The binder covered a surface of a Bacillaceae acetyltransferase where strands and helices formed a hydrophobic pocket, bordered by loops with exposed backbone. A 67-residue minibinder, it laid a long loop across this surface, with its two helices alongside.

Target sequence: MREQLKIASENDYIRIQQFLQKAGISTAGVEEHIHQFVIMENEEGELLATVGFEKEGVDGILRSLVVSPSLMQSDILLLFKSIVQLAQKHGVKQLYLLTNKASSLHFFQMMNFQQTSYSALPELLKEHSYLKKLPNPQDVYVMFYAAS

Starting binder: MRKPSPYSFLFNVRFPVDSLAELRRHRNRLLRRYRRLKRNPGAMTPELEAWLRSMLAIRLDQIEEPQ

This is the structural model for those sequences.
């Protein structure tokens, strides 16, 4: 395998921060939740992808999906499998994502997510600082992980 | 480096490329690959086509974001 997946550690924080900044992604909360991130690297140790989650109780929310243009479908499928497994290891029983891009719905469906309503989100997740900042939370699509 | 948008915390597929010209070059390469596969009967499965169309649309979304 040319690419390697791993759970991020404190030693990875600075380069993850720079990677997210280059993609225009908020870095808030990354350092505090660094062990809730999966990263993919090439054989030289350069970042190719990130994805993380945050949680409230048994409910999780995905964050910070950055992928190199060089990655194949199989690489991204493996990235998603890994973050779902990591969230489950942290006690997450239901994993959500929010997007405002209709073009992404089919992509996330290929990753075993299904659309649901914003009202279906657990109240503690709606109050999470990540979601509280939404200017209009009714303008987003909500999906949850639904593989059996 | 570019400042995060107010929606930068949403779970959108993002590419670690801060140049619009480079983003367009990456999308153009993928579009050429898609067109070649479409012209070659048997080279494209429905699953691969759905993937490529999704990736083309997602890359365009990042290119067209308000700055």
């Amino acid at each position: 395998m040319r690419e390697q997946l791993k759970i991020a550690s404190e030693n990875d924080y600075i380069r993850i921060q720079q990677f997210l900044q280059k993609a225009g992604i908020s870095t808030a909360g990354v350092e505090e939740h660094i062990h809730q991130f999966v990263i993919m690297e090439n054989e030289e140790g350069e970042l190719l992808a990130t994805v993380g989650f945050e949680k409230e109780g048994v409910d999780g929310i995905l964050r910070s999906l950055v992928v190199s243009p060089s990655l194949m479908q199989s690489d991204i499928l493996l990235l998603f499998k890994s973050i779902v497994q990591l969230a489950q290891k942290h006690g997450v029983k239901q994993l959500y994502l929010l997007t405002n891009k209709a073009s992404s719905l089919h992509f996330f469906q290929m990753m075993n997510f299904q659309q649901t309503s914003y009202s279906a989100l657990p109240e503690l997740l709606k109050e999470h600082s990540y979601l509280k900042k939404l200017p209009n939370p009714q303008d987003v699509y909500v999906m949850f992980y639904a593989a059996s | 480096m570019r400042k995060p948008s107010p929606y930068s915390f949403l779970f959108n597929v993002r590419f670690p490329v801060d140049s619009l010209a480079e983003l367009r070059r990456h999308r153009n390469r993928l579009l050429r690959r898609y067109r070649r596969l479409k012209r070659n009967p048997g080279a494209m499965t429905p699953e691969l086509e759905a993937w490529l169309r999704s990736m083309l649309a997602i890359r365009l979304d990042q290119i067209e974001e308000p700055q």

The structures and binding effects here, however plausible, were computed rather than measured. Each trial made one or more swaps in the working design, meaning the best binder so far.

## Trial 1: Position 11

Phe11→Trp, in the long loop, greatly underperformed in silico. Phenylalanine had filled the pocket lined by target Val51, Leu62, Arg63, Leu65, Phe80, Leu97 and Phe108. Tryptophan kept these neighbours and added a hydrogen bond to Arg63's backbone, so the contacts did not explain the drop. Perhaps the larger ring was crowded.

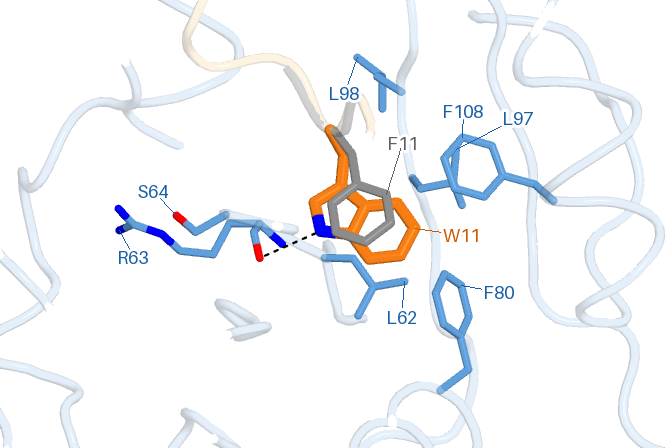
Phe11→Trp near target Leu62, Phe80 and Phe108, with the old side chain gray, the new one orange and target residues blue. Here and below, any dashes link polar atoms that lie close in one sampled model; some don't hold up in repeat predictions, and the text doesn't count them.

## Trial 2: Position 12

Asn12→His left the modelled interaction about unchanged and was not kept. This loop position lost its hydrogen bonds to target Thr99 and Asn100, but the binder's Phe11 backbone gained one to Thr99, possibly compensating.

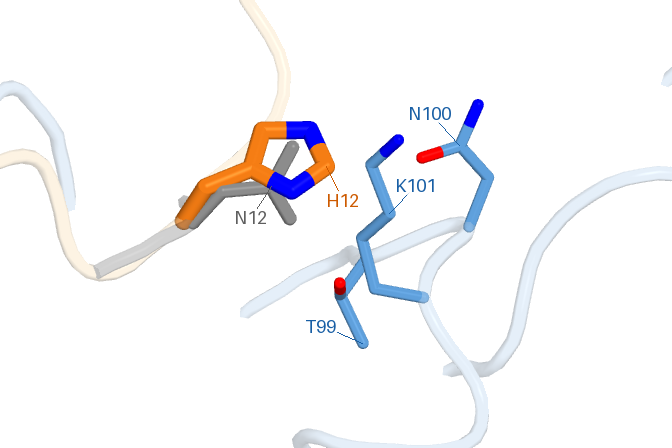
Asn12→His beside target Thr99, Asn100 and Lys101.

## Trial 3: Positions 12, 14 and 61

Asn12→Ser + Arg14→Trp + Asp61→Glu was predicted to destabilize the complex severely. Serine bonded to target Ser104 instead of Thr99 and Asn100. Tryptophan touched more surface but lost arginine's hydrogen bond to the target's Ala23 backbone, while glutamate, in the second helix, still bonded to target Ser103. The extra packing may have been poor compensation for the lost bonds.

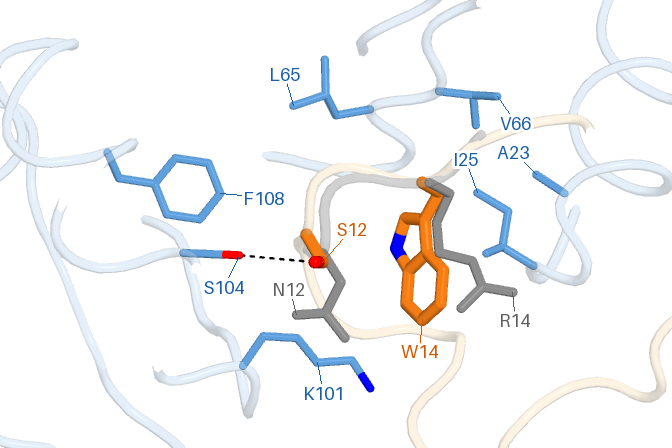
Arg14→Trp + Asn12→Ser near target Ala23, Lys101 and Ser104.

## Trial 4: Position 26

With His26→Val, in the first helix, the modelled interaction got much weaker. Valine still met target Pro69, but binder Arg59 lost both its packing against that proline and its hydrogen bond to the proline's backbone. Histidine may have held Arg59 in place.

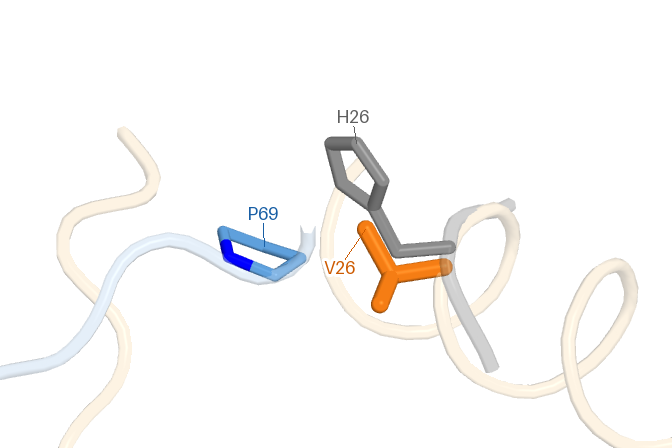
His26→Val beside target Pro69.

## Trial 5: Positions 11, 12 and 61

Phe11→His + Asn12→Val + Asp61→Gly was predicted to diminish binding sharply. The smaller, more polar histidine lost target Val51, Leu65, Phe80 and Phe108. Valine gave up hydrogen bonds to target Thr99 and Asn100, and glycine the bond to Ser103. Any of these losses could have mattered.

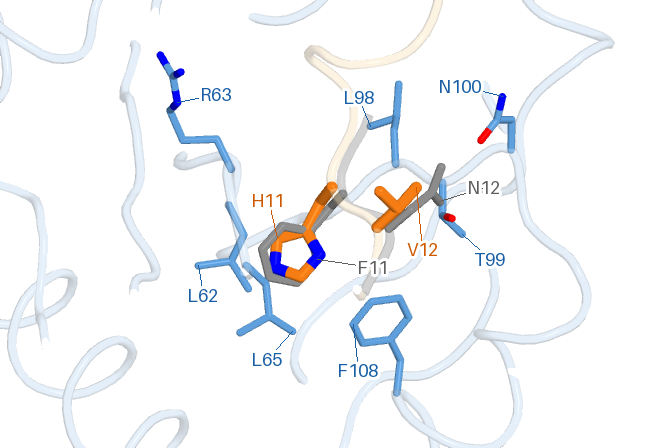
Phe11→His + Asn12→Val near target Leu62, Thr99 and Asn100.

## Trial 6: Positions 5, 10 and 11

The loop swaps Ser5→Met + Leu10→Thr + Phe11→Asn underperformed in silico. Methionine only grazed the target. Threonine lost target Leu98, Leu134 and Val140, and asparagine's packing shrank to Leu62 and Arg63. Small polar side chains probably left these greasy patches poorly covered.

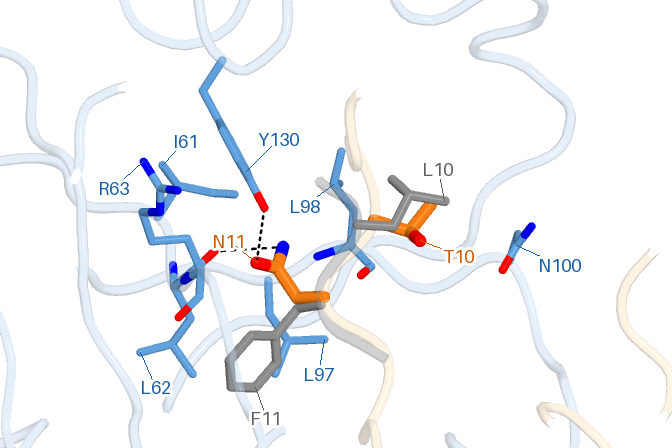
Phe11→Asn + Leu10→Thr near target Leu62, Arg63 and Asn100.

## Trial 7: Positions 11, 18 and 57

Phe11→Ile + Asp18→Tyr + Ala57→Val made the modelled interaction far weaker. Although hydrophobic, isoleucine did not reach target Val51, Phe80 or Phe108, suggesting that shape mattered too. Tyrosine stayed against target Lys22 without aspartate's complementary charge, and valine, in the second helix, remained peripheral. Binder Glu65 also lost its salt bridge to target Lys101.

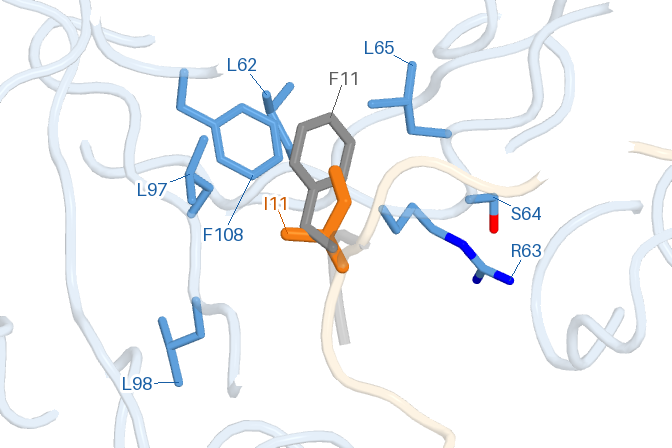
Phe11→Ile among target Leu62, Leu65, Leu97 and Phe108.

## Trial 8: Positions 8, 15 and 57

Ser8→Tyr + Phe15→Trp + Ala57→Asp underperformed by a wide margin in silico. In the loop, tyrosine settled against target Ser26, while tryptophan kept Pro69 but lost Val67. Aspartate hardly reached the target. Binder Asn12 and Val13 lost target Lys101 and Phe108, respectively, so the added bulk may have shifted the loop.

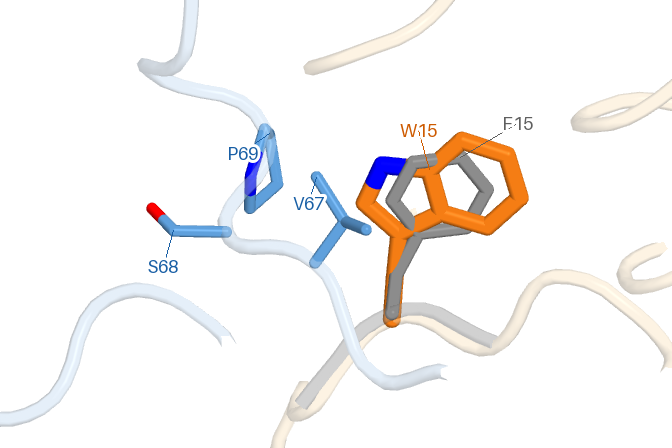
Phe15→Trp beside target Val67, Ser68 and Pro69.

## Trial 9: Position 8

Ser8→His was predicted to diminish binding. Serine had skimmed target Gly24, Ile25 and Ser26. Histidine leaned on Ser26, and binder Asn12 lost touch with target Lys101. Tyrosine had shown the same pattern, hinting that a ring fitted awkwardly here.

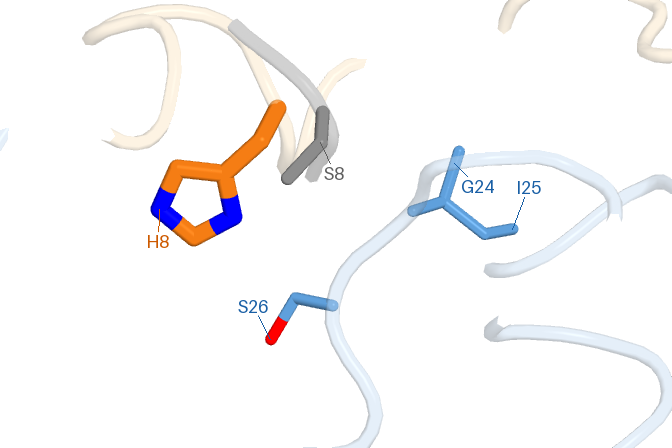
Ser8→His beside target Gly24, Ile25 and Ser26.

## Trial 10: Positions 1, 10 and 15

Met1→Leu + Leu10→Lys + Phe15→Arg was predicted to destabilize the complex greatly. The binder could not be placed reliably, so its new contacts were unknown. Met1 had been marginal, but Leu10 and Phe15 had covered hydrophobic target residues, including Leu98 and Val67, where charges were plausibly costly.

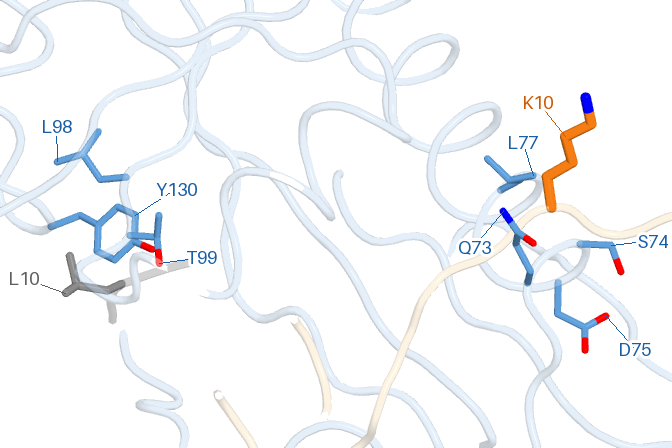
Leu10→Lys, laid onto the earlier design's pose, with target Leu98, Thr99 and Tyr130.

## Trial 11: Positions 9, 14 and 15

In silico, Phe9→Ile + Arg14→Leu + Phe15→Tyr underperformed badly, and its bound arrangement was uncertain. Phe9 had rested on target Tyr130 and Lys133, and leucine could not supply arginine's side-chain bond to target Ala23, but no single loop swap could be blamed.

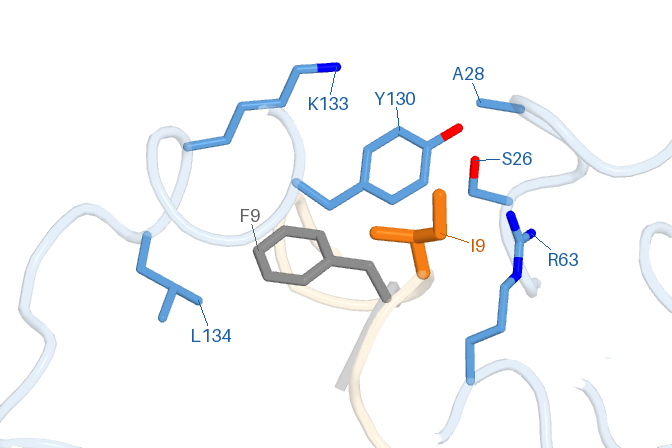
Phe9→Ile with target Tyr130, Lys133 and Leu134.

## Trial 12: Position 17

After Val17→Met, predicted binding held roughly level, and the swap was dropped. This loop residue left target Pro69 and merely brushed Lys22. Binder Pro16 lost target Val67 and Ser68, while binder Tyr7 gained target Asp139. Valine's contact appeared dispensable.

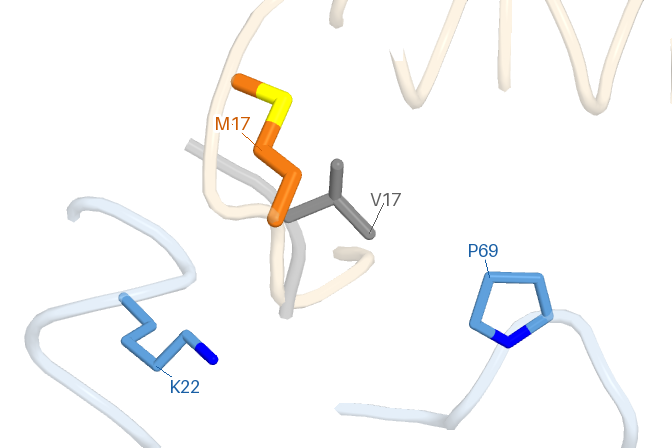
Val17→Met with target Lys22 and Pro69.

## Trial 13: Position 9

Phe9→Leu performed about as well in silico as the working design, which remained the starting sequence. Leucine kept target Tyr130 and Lys133 and added a backbone hydrogen bond to Tyr130. Packing losses elsewhere, including binder Val13 against target Phe108, may have offset any gain.

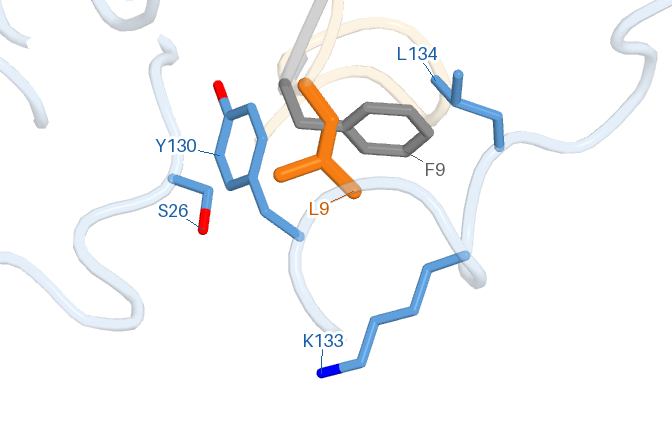
Phe9→Leu near target Tyr130, Lys133 and Leu134.

## Trial 14: Position 9

Phe9→His was predicted to boost binding and entered the working design. Histidine stayed on target Tyr130, made a backbone hydrogen bond to it, and traded Lys133 for Leu134. Binder Asn12 and Glu65 lost their contacts with target Lys101. Leucine had made the same bond without benefit, so the advantage may have lain in how a compact, polar ring fitted this target loop.

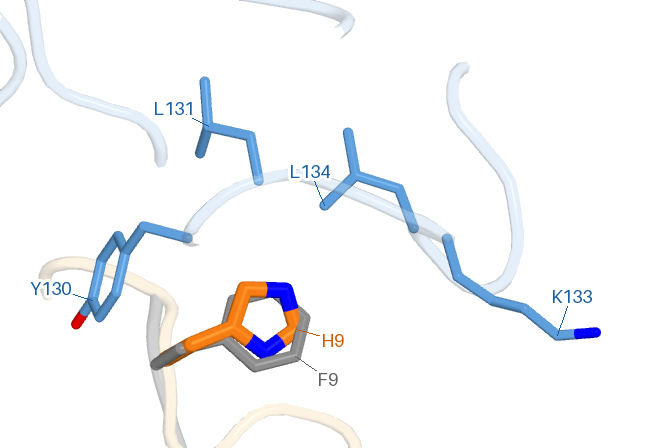
Phe9→His near target Tyr130, Lys133 and Leu134.

## Trial 15: Positions 4, 13 and 51

Pro4→Leu + Val13→Phe + Trp51→Phe was predicted to stabilize the complex further, and all three swaps were carried forward. Leucine sat against target Gly24, and binder Ser8 paired backbones with target Ser26. Phe13 kept valine's contacts with target Leu65 and Phe107 and reached Val67 and Ile76. In the second helix, the smaller Phe51 lost target Met111 but retained Gln73, Ile76 and Phe107. The two new rings may have shared this hydrophobic patch well, though no swap was tested alone.

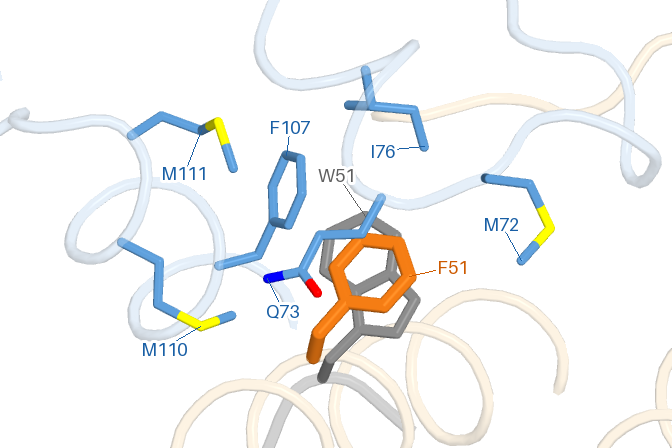
Trp51→Phe near target Gln73, Ile76, Phe107 and Met111.

## Trial 16: Positions 14, 15 and 61

The modelled interaction got weaker with Arg14→Gly + Phe15→Leu + Asp61→Ser, so the working design stood. Glycine kept the backbone bonds to target Leu65 and Val67 but lost Ala23 and Ile25. Leucine still met target Pro69, and serine still bonded to Ser103. Removing arginine's side chain, and perhaps loosening the loop, was a plausible but unproven cause.

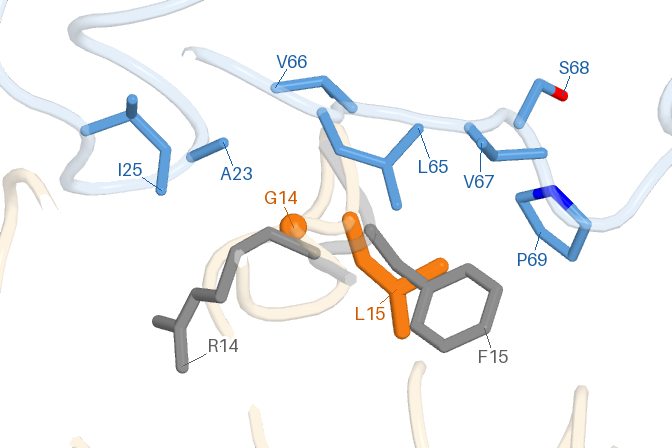
Arg14→Gly + Phe15→Leu near target Ala23, Ile25, Val67 and Pro69.

## The resulting design

The best design carried Pro4→Leu + Phe9→His + Val13→Phe + Trp51→Phe and far outperformed the starting binder in silico.

Its sequence: MRKLSPYSHLFNFRFPVDSLAELRRHRNRLLRRYRRLKRNPGAMTPELEAFLRSMLAIRLDQIEEPQ

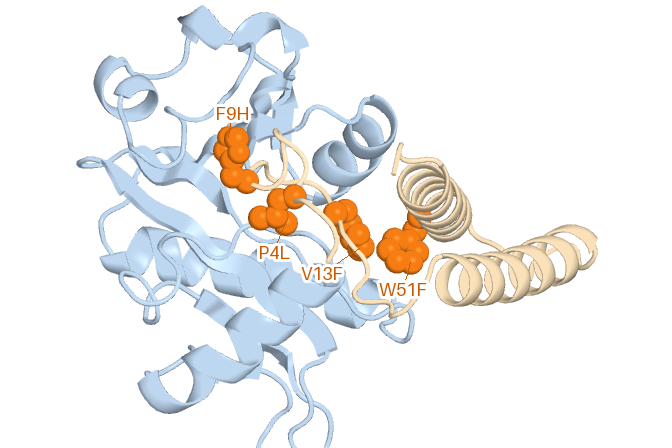
The whole final complex, with the target pale blue, the binder pale orange and the changed side chains as orange spheres.

The predictions favored a binder loop held by backbone hydrogen bonds to target Ser26, Leu65, Val67 and Leu98, with phenylalanine at binder position 11 filling the pocket. Around it, they favored a compact polar ring at 9 and, on evidence from combined swaps, hydrophobic Leu10 and Phe15, hydrogen-bonding Arg14, and Leu4, Phe13 and Phe51 as a set. In the helices, histidine was preferred to valine at 26, perhaps for supporting binder Arg59 beside target Pro69.

Binder positions 12 and 17 each tolerated a swap. The predictions argued against larger, polar or branched replacements for Phe11, against rings at 8 and, less certainly, against positive charges at 10 and 15 or the loss of arginine at 14.